Student: How does a binder grip a surface where greasy side chains lie beside charged ones and exposed backbone? The target is a peptidase S24/S26A/S26B/S26C domain-containing protein from an Acidobacteriota bacterium.

Target: MESTKSGNFTGFPSPAEEYRQAELNLQNLLVRSPLSTFFVRFEGDAMNGEKIFDQDLLIIERGEEYLDGQIVMAFINGQRLIRKLRRSEEGLWLCPANERYAEIAITEDVQIFGRVIHSITHHLRKFRDIRERPVC

Starting 70-residue minibinder: NNYSSGGHEARVTDELLEGLFKKDVRQIKTAEDAQENVEFLKELMPGDDSPLAKKYIAELEQIKKELEAQ

Modelled complex:
Amino acid sequence: MESTKSGNFTGFPSPAEEYRQAELNLQNLLVRSPLSTFFVRFEGDAMNGEKIFDQDLLIIERGEEYLDGQIVMAFINGQRLIRKLRRSEEGLWLCPANERYAEIAITEDVQIFGRVIHSITHHLRKFRDIRERPVC
Amino acid sequence: NNYSSGGHEARVTDELLEGLFKKDVRQIKTAEDAQENVEFLKELMPGDDSPLAKKYIAELEQIKKELEAQ
């Protein structure tokens, strides 16, 4: 089709342009407290049952209090772990979402660094040393 | 039962550190907030030998000094 066909509204904005949605900003949508929020890459399989998978991007919010049922990042025995916080008659526990791993009793040696408020799974194949060619 | 697969399950990459620093610096209004971020980075990466994390800690300490001079 030639671009010179008459009848086109050249120079007029379409009605859709006047009702354009506000710009979506993922940080504003997902982050409540920018100074207390950070991101980590999850590695491992301990939380599959909570739909947190290897290589997911996690959004972590720092806080002073953590509640039963929240998924937290904790530092234990030189390791940063992601676990679900659970209260029981025996005390507070860090629980995996995978039967391969045991629960951990929270003691003085456990430091909680924040709660996971979002997890984002990447579904595209990772680029390595071979450039991906775009498909038209 | 083993409680972990060994090693860290949460990794802070250089890309993520860069995102954190740029965002946090723009919103730091007090010397106390700057110091809290210094301590946070030290606690997040204890014993990690990250030149980028050390650079950001030094920059946050400088911002703290500038805010204290106000």

Tutor: It has to cover nonpolar patches while offering partners to the polar groups it takes out of water. All structures and outcomes here are computed predictions, not measurements.

Student: In the binder, is N to S at position 37, with D to E at position 48, neutral for binding?

Tutor: No, it's predicted to be beneficial, and becomes the running best. Position 37, in helix 2, gives up a glancing contact with target L35, while loop residue 48 keeps its salt bridge to target R80. These contacts don't explain the gain.

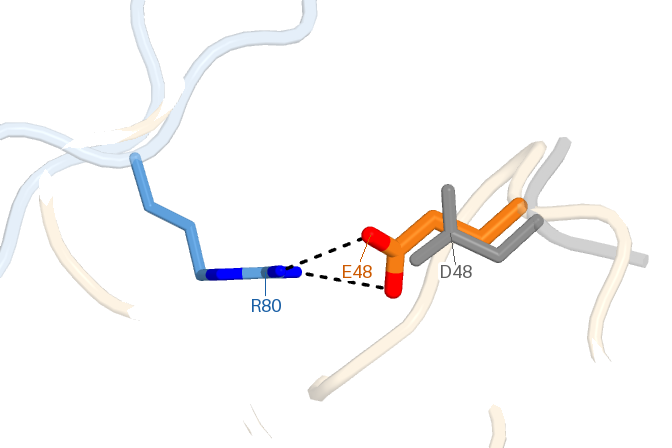
D to E at position 48 beside target R80, with the old side chain gray, the new orange and target residues blue. Only one of the repeated predictions is pictured each time, with dashes for its possible hydrogen bonds; the discussion ignores those that don't recur across predictions.

Student: Would you expect H to Q at position 8, F to M at position 40 and G to D at position 47 to loosen the hold?

Tutor: Yes, the modelled hold loosens greatly. Q8 adds a hydrogen bond to target G78's backbone, M40 keeps the same neighbours, and D47 finds no steady partner. However, target R80 loses its packing against binder positions 8 and 10 and its salt bridge to E48, which may be the cost.

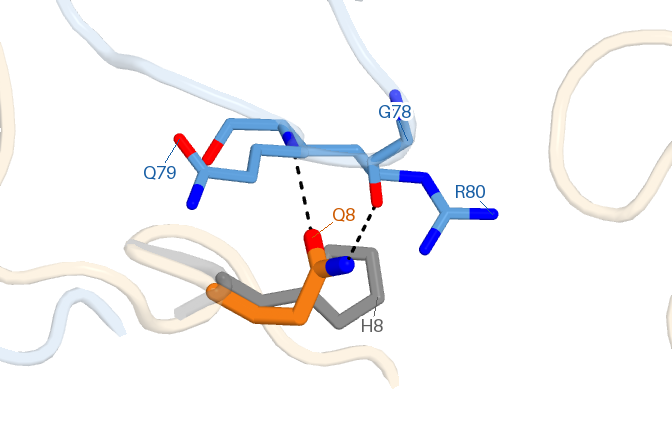
H to Q at position 8, with target G78, Q79 and R80.

Student: Would N to Q at position 2, R to N at position 11 and L to N at position 44 be preferred over the running best?

Tutor: No, the running best is predicted to bind far better, and the variant can't be placed reliably. Previously, R11 paired with target E43 and L44 lay against target F38 and F113. Asparagine supplies neither that charge nor that nonpolar surface, though the substitutions' effects can't be separated.

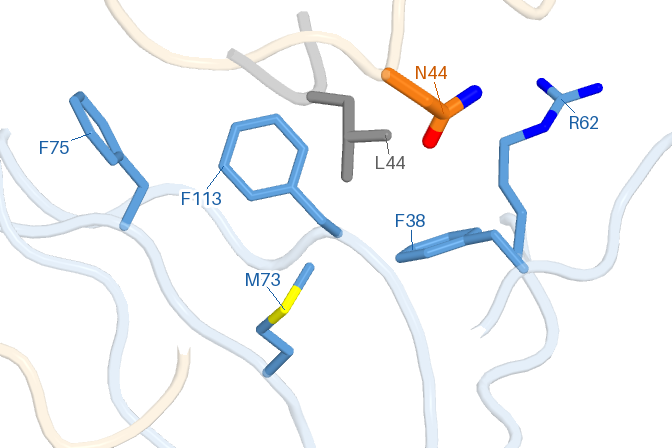
L to N at position 44, with target F38, M73, F75 and F113.

Student: Is E to R at position 9 neutral?

Tutor: No, it's predicted to be highly detrimental, leaving no dependable pose. E9, in the N-terminal loop, hydrogen-bonds to the target backbone and forms a salt bridge with target R83. Arginine probably turns that attraction into repulsion.

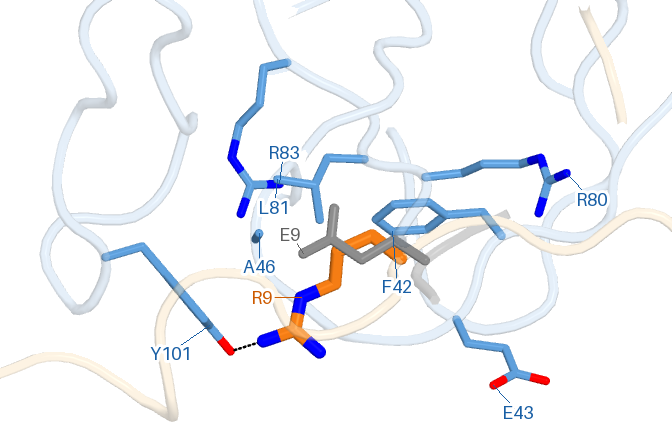
E to R at position 9, with target F42, L81 and R83.

Student: Would Y to F at position 3, E to H at position 43 and P to D at position 46 loosen the hold?

Tutor: Yes, the predicted hold loosens. Y3 hydrogen-bonded to target N77 and rested on target L81 and I104, whereas F3 makes no lasting contact. D46 only grazes target F75, where proline packed. These losses may outweigh H43's new hydrogen bond to target Q111.

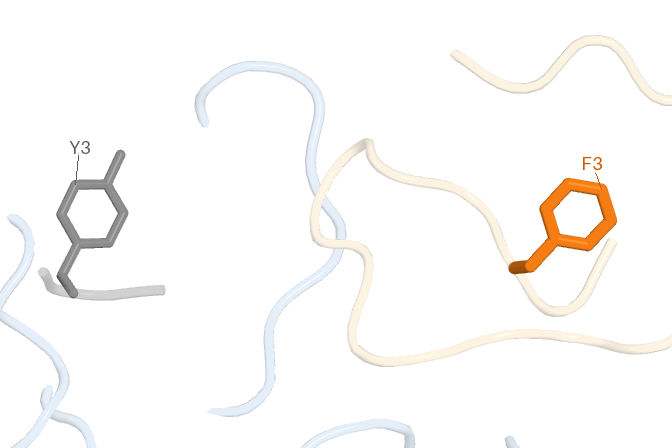
Y to F at position 3, with the old binder laid onto the new pose and no target residue close enough to draw.

Student: Would S to T at position 4, E to L at position 9 and A to K at position 10 be preferred?

Tutor: No, the running best is expected to bind far better, and the variant's placement is uncertain. Leucine can't keep E9's salt bridge, and lysine brings a long, charged chain where A10 nestled against target V40, M73 and I82. Either could be responsible.

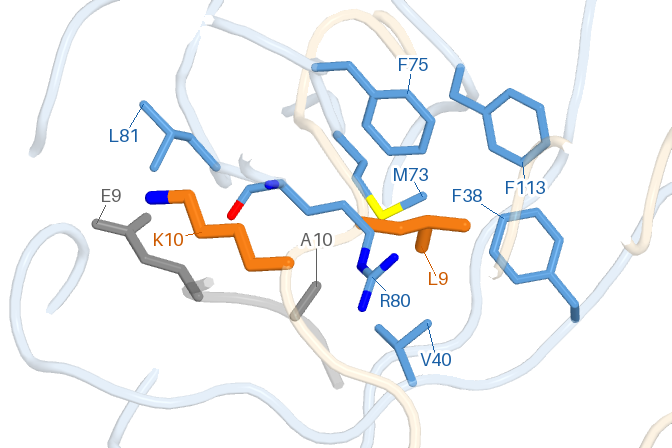
E to L at position 9 and A to K at position 10, laid onto the earlier pose near target V40, M73, R80 and L81.

Student: Is N to E at position 2, with F to Q at position 40, neutral?

Tutor: No, it's computed to be very harmful, with no trustworthy pose. N2 bonded to target A102 backbone to backbone, and F40 lay against target F38 and R62. Polar glutamine may cover that patch poorly, but its effect isn't isolated.

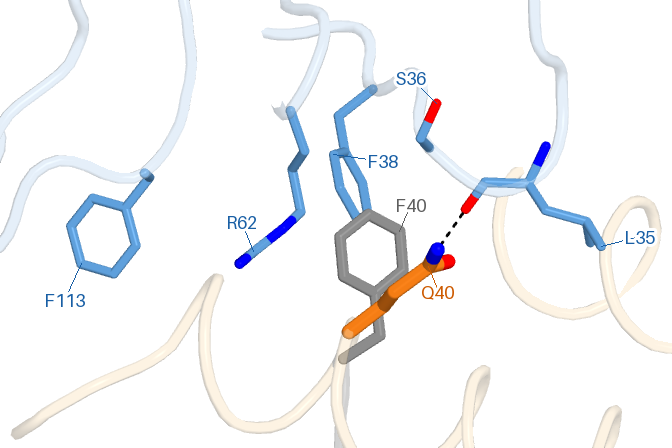
F to Q at position 40, with target F38, R62 and F113.

Student: Would L to H at position 44 loosen the hold?

Tutor: Yes, sharply, in the prediction, and no convincing pose remains. The patch formed by target F38 and F113 seems to need a nonpolar partner from helix 2, which also fits the earlier asparagine result.

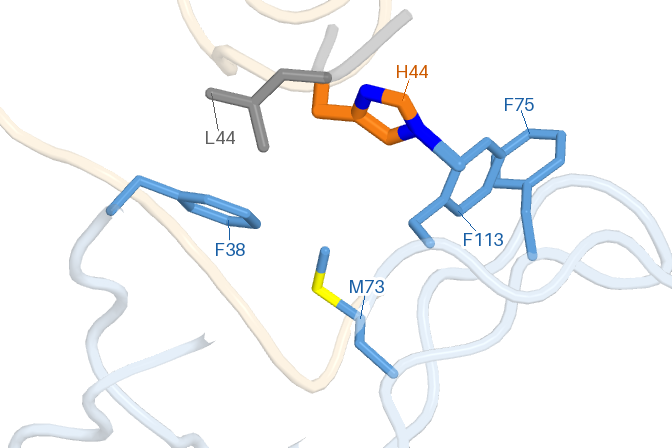
L to H at position 44, with target F38, M73, F75 and F113.

Student: Would N to H at position 2, with K to F at position 23, be preferred?

Tutor: No, the running best is predicted to bind better. H2 keeps the backbone bond to target A102. In helix 1, F23 leans on target Q27 and P34 but loses lysine's hydrogen bond to the latter's backbone, perhaps a poor trade.

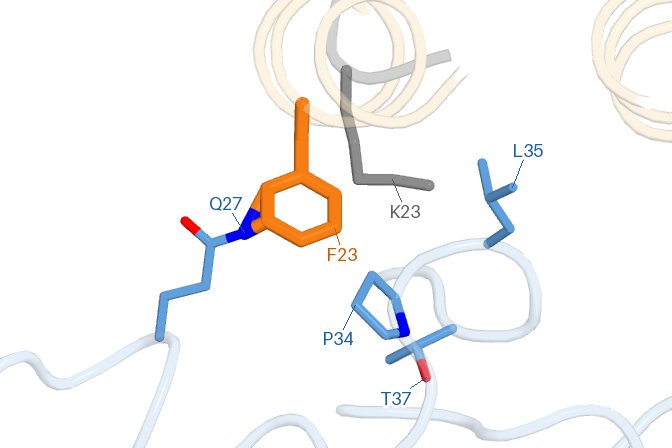
K to F at position 23, with target Q27 and P34.

Student: Are A to L at position 10, R to K at position 11 and K to E at position 23 neutral together?

Tutor: No, predicted binding is far worse. L10 still meets the nonpolar patch, but K11 loses arginine's salt bridge to target E43 and backbone bond to target R41, and E23 hardly reaches target P34. Binder L16 also leaves target F39 and L57, suggesting a wider disturbance.

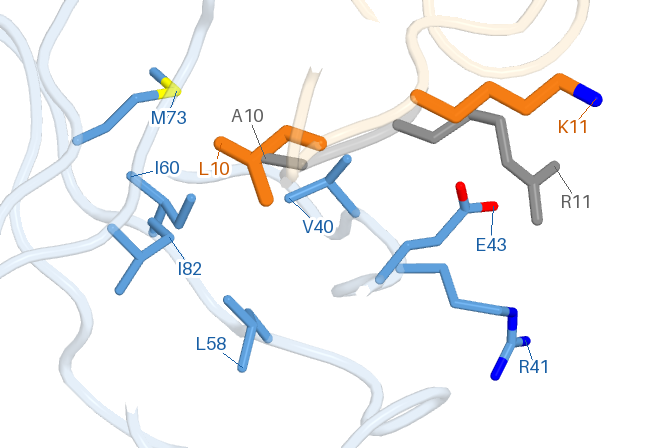
A to L at position 10 and R to K at position 11, with target V40, R41, E43 and M73.

Student: Would K to N at position 23, F to M at position 40 and P to K at position 46 loosen the hold?

Tutor: No, the modelled hold tightens, and this becomes the running best. N23 hydrogen-bonds to target Q27, M40 adds target L35 and S36 to its contacts, and K46 still rests on target F75 while bonding to target Q111. Together these apparently outweigh contacts lost at binder positions 2 to 4.

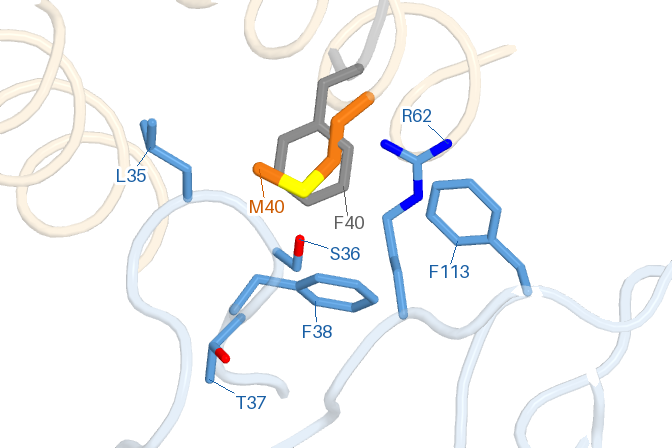
F to M at position 40, with target L35, S36, F38 and R62.

Student: Would Q to Y at position 27 be preferred?

Tutor: Yes, it's predicted to bind better and is carried forward. This helix 1 position still touches target P34 and L35, but an aromatic ring probably covers that nonpolar loop better. Binder N23 also gains a bond to target P34's backbone.

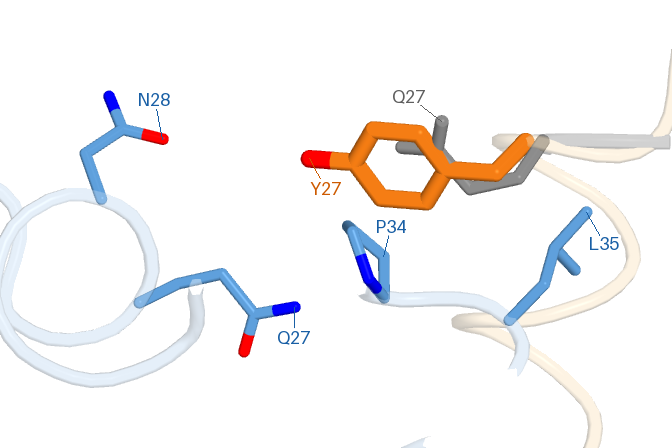
Q to Y at position 27, with target P34 and L35.

Student: Is D to F at position 24, with G to D at position 47, neutral?

Tutor: No, it's predicted to help, and both are kept. F24 replaces a charge with a nonpolar ring against target L35, and D47 now touches target G78, although N23's new backbone bond disappears. Either substitution could account for the gain.

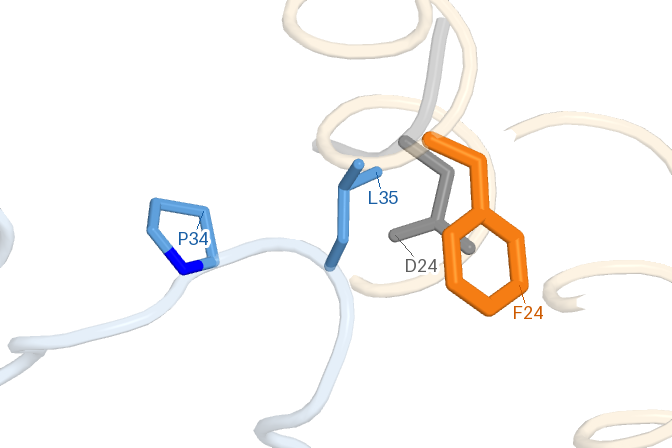
D to F at position 24, with target P34 and L35.

Student: Would D to E at position 47, with E to D at position 48, loosen the hold?

Tutor: No, the predicted hold is about unchanged, so the running best stays. The contact with target G78 and the salt bridge to target R80 both persist, suggesting this loop accommodates either acid length.

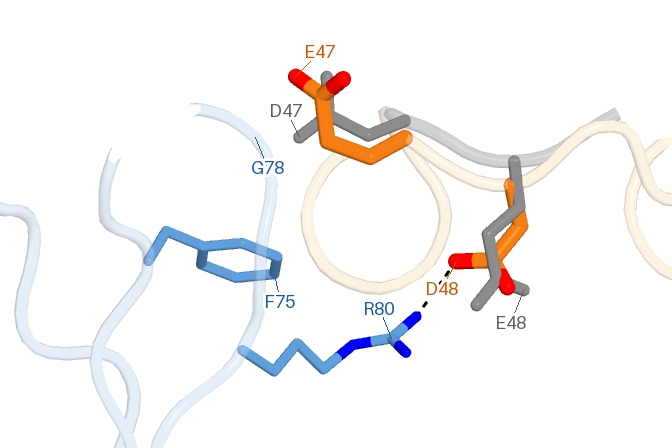
D to E at position 47 and E to D at position 48, with target F75, G78 and R80.

Student: Would Y to H at position 3 be preferred?

Tutor: No, neither is predicted to bind better, and Y3 stays. Histidine drops the contact with target I104, the only one tyrosine still makes, which seems to contribute little.

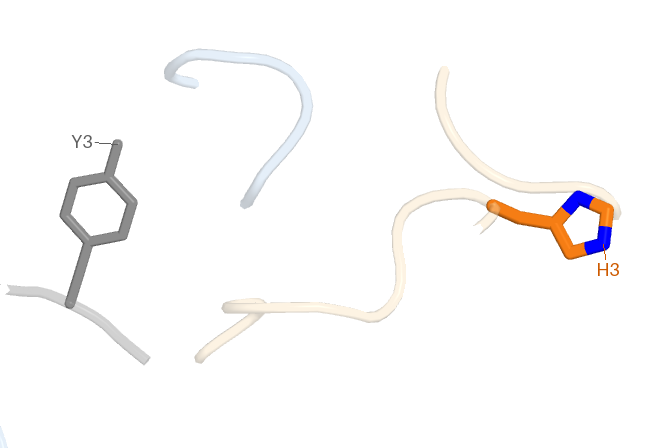
Y to H at position 3, with the old binder laid onto the new pose and no target residue close enough to draw.

Student: Is M to F at position 40 neutral?

Tutor: Yes, about neutral in the prediction, so M40 stays. Both lie against target S36, F38 and R62, and phenylalanine's added contact with target F113 brings no clear benefit.

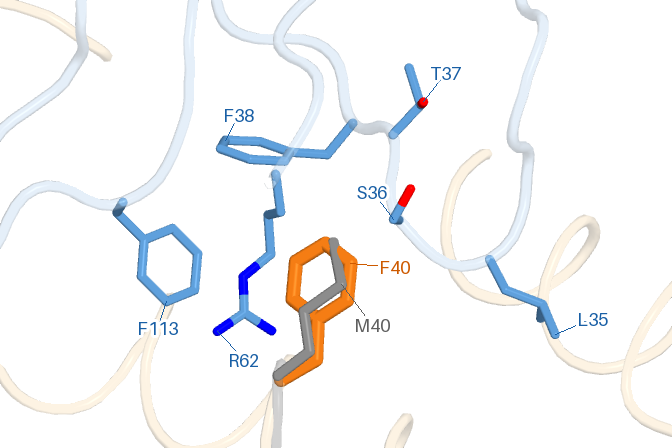
M to F at position 40, with target S36, F38, R62 and F113.

Student: Which design is best overall?

Tutor: The one carrying N23, F24, Y27, S37, M40, K46, D47 and E48. It's predicted to bind far better than the start, with a confidently modelled interface.

Final design: NNYSSGGHEARVTDELLEGLFKNFVRYIKTAEDAQESVEMLKELMKDEDSPLAKKYIAELEQIKKELEAQ

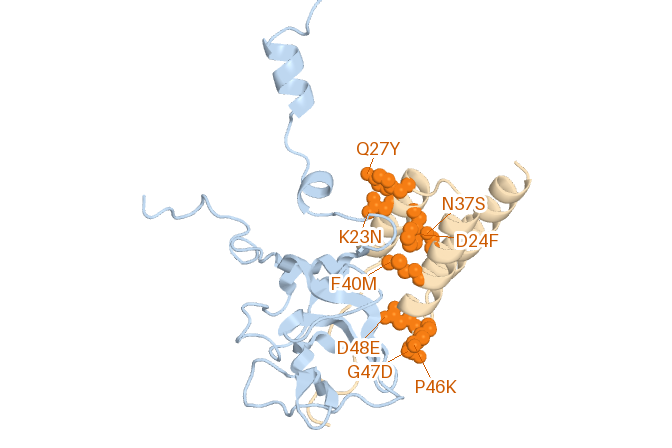
The whole final complex, with the target pale blue, the binder pale orange and side chains that differ from the start as orange spheres.

Student: So what does this target want from a binder?

Tutor: The predictions favor a loop hydrogen-bonded along the target backbone, with acidic E9 facing target R83. Small A10 and R11, paired with target E43, also look worth keeping, though they were changed only in combinations.

They favor nonpolar cover from the helices: L44 and either M or F at position 40 over target F38, and aromatic Y27, probably helped by F24, over target L35. Around these, the favored design has a hydrogen-bond donor at position 23, K46 reaching target Q111, and either acid at position 48 for target R80.

They most clearly disfavor reversing the charge at position 9 and putting a polar side chain at position 44, and possibly at position 40.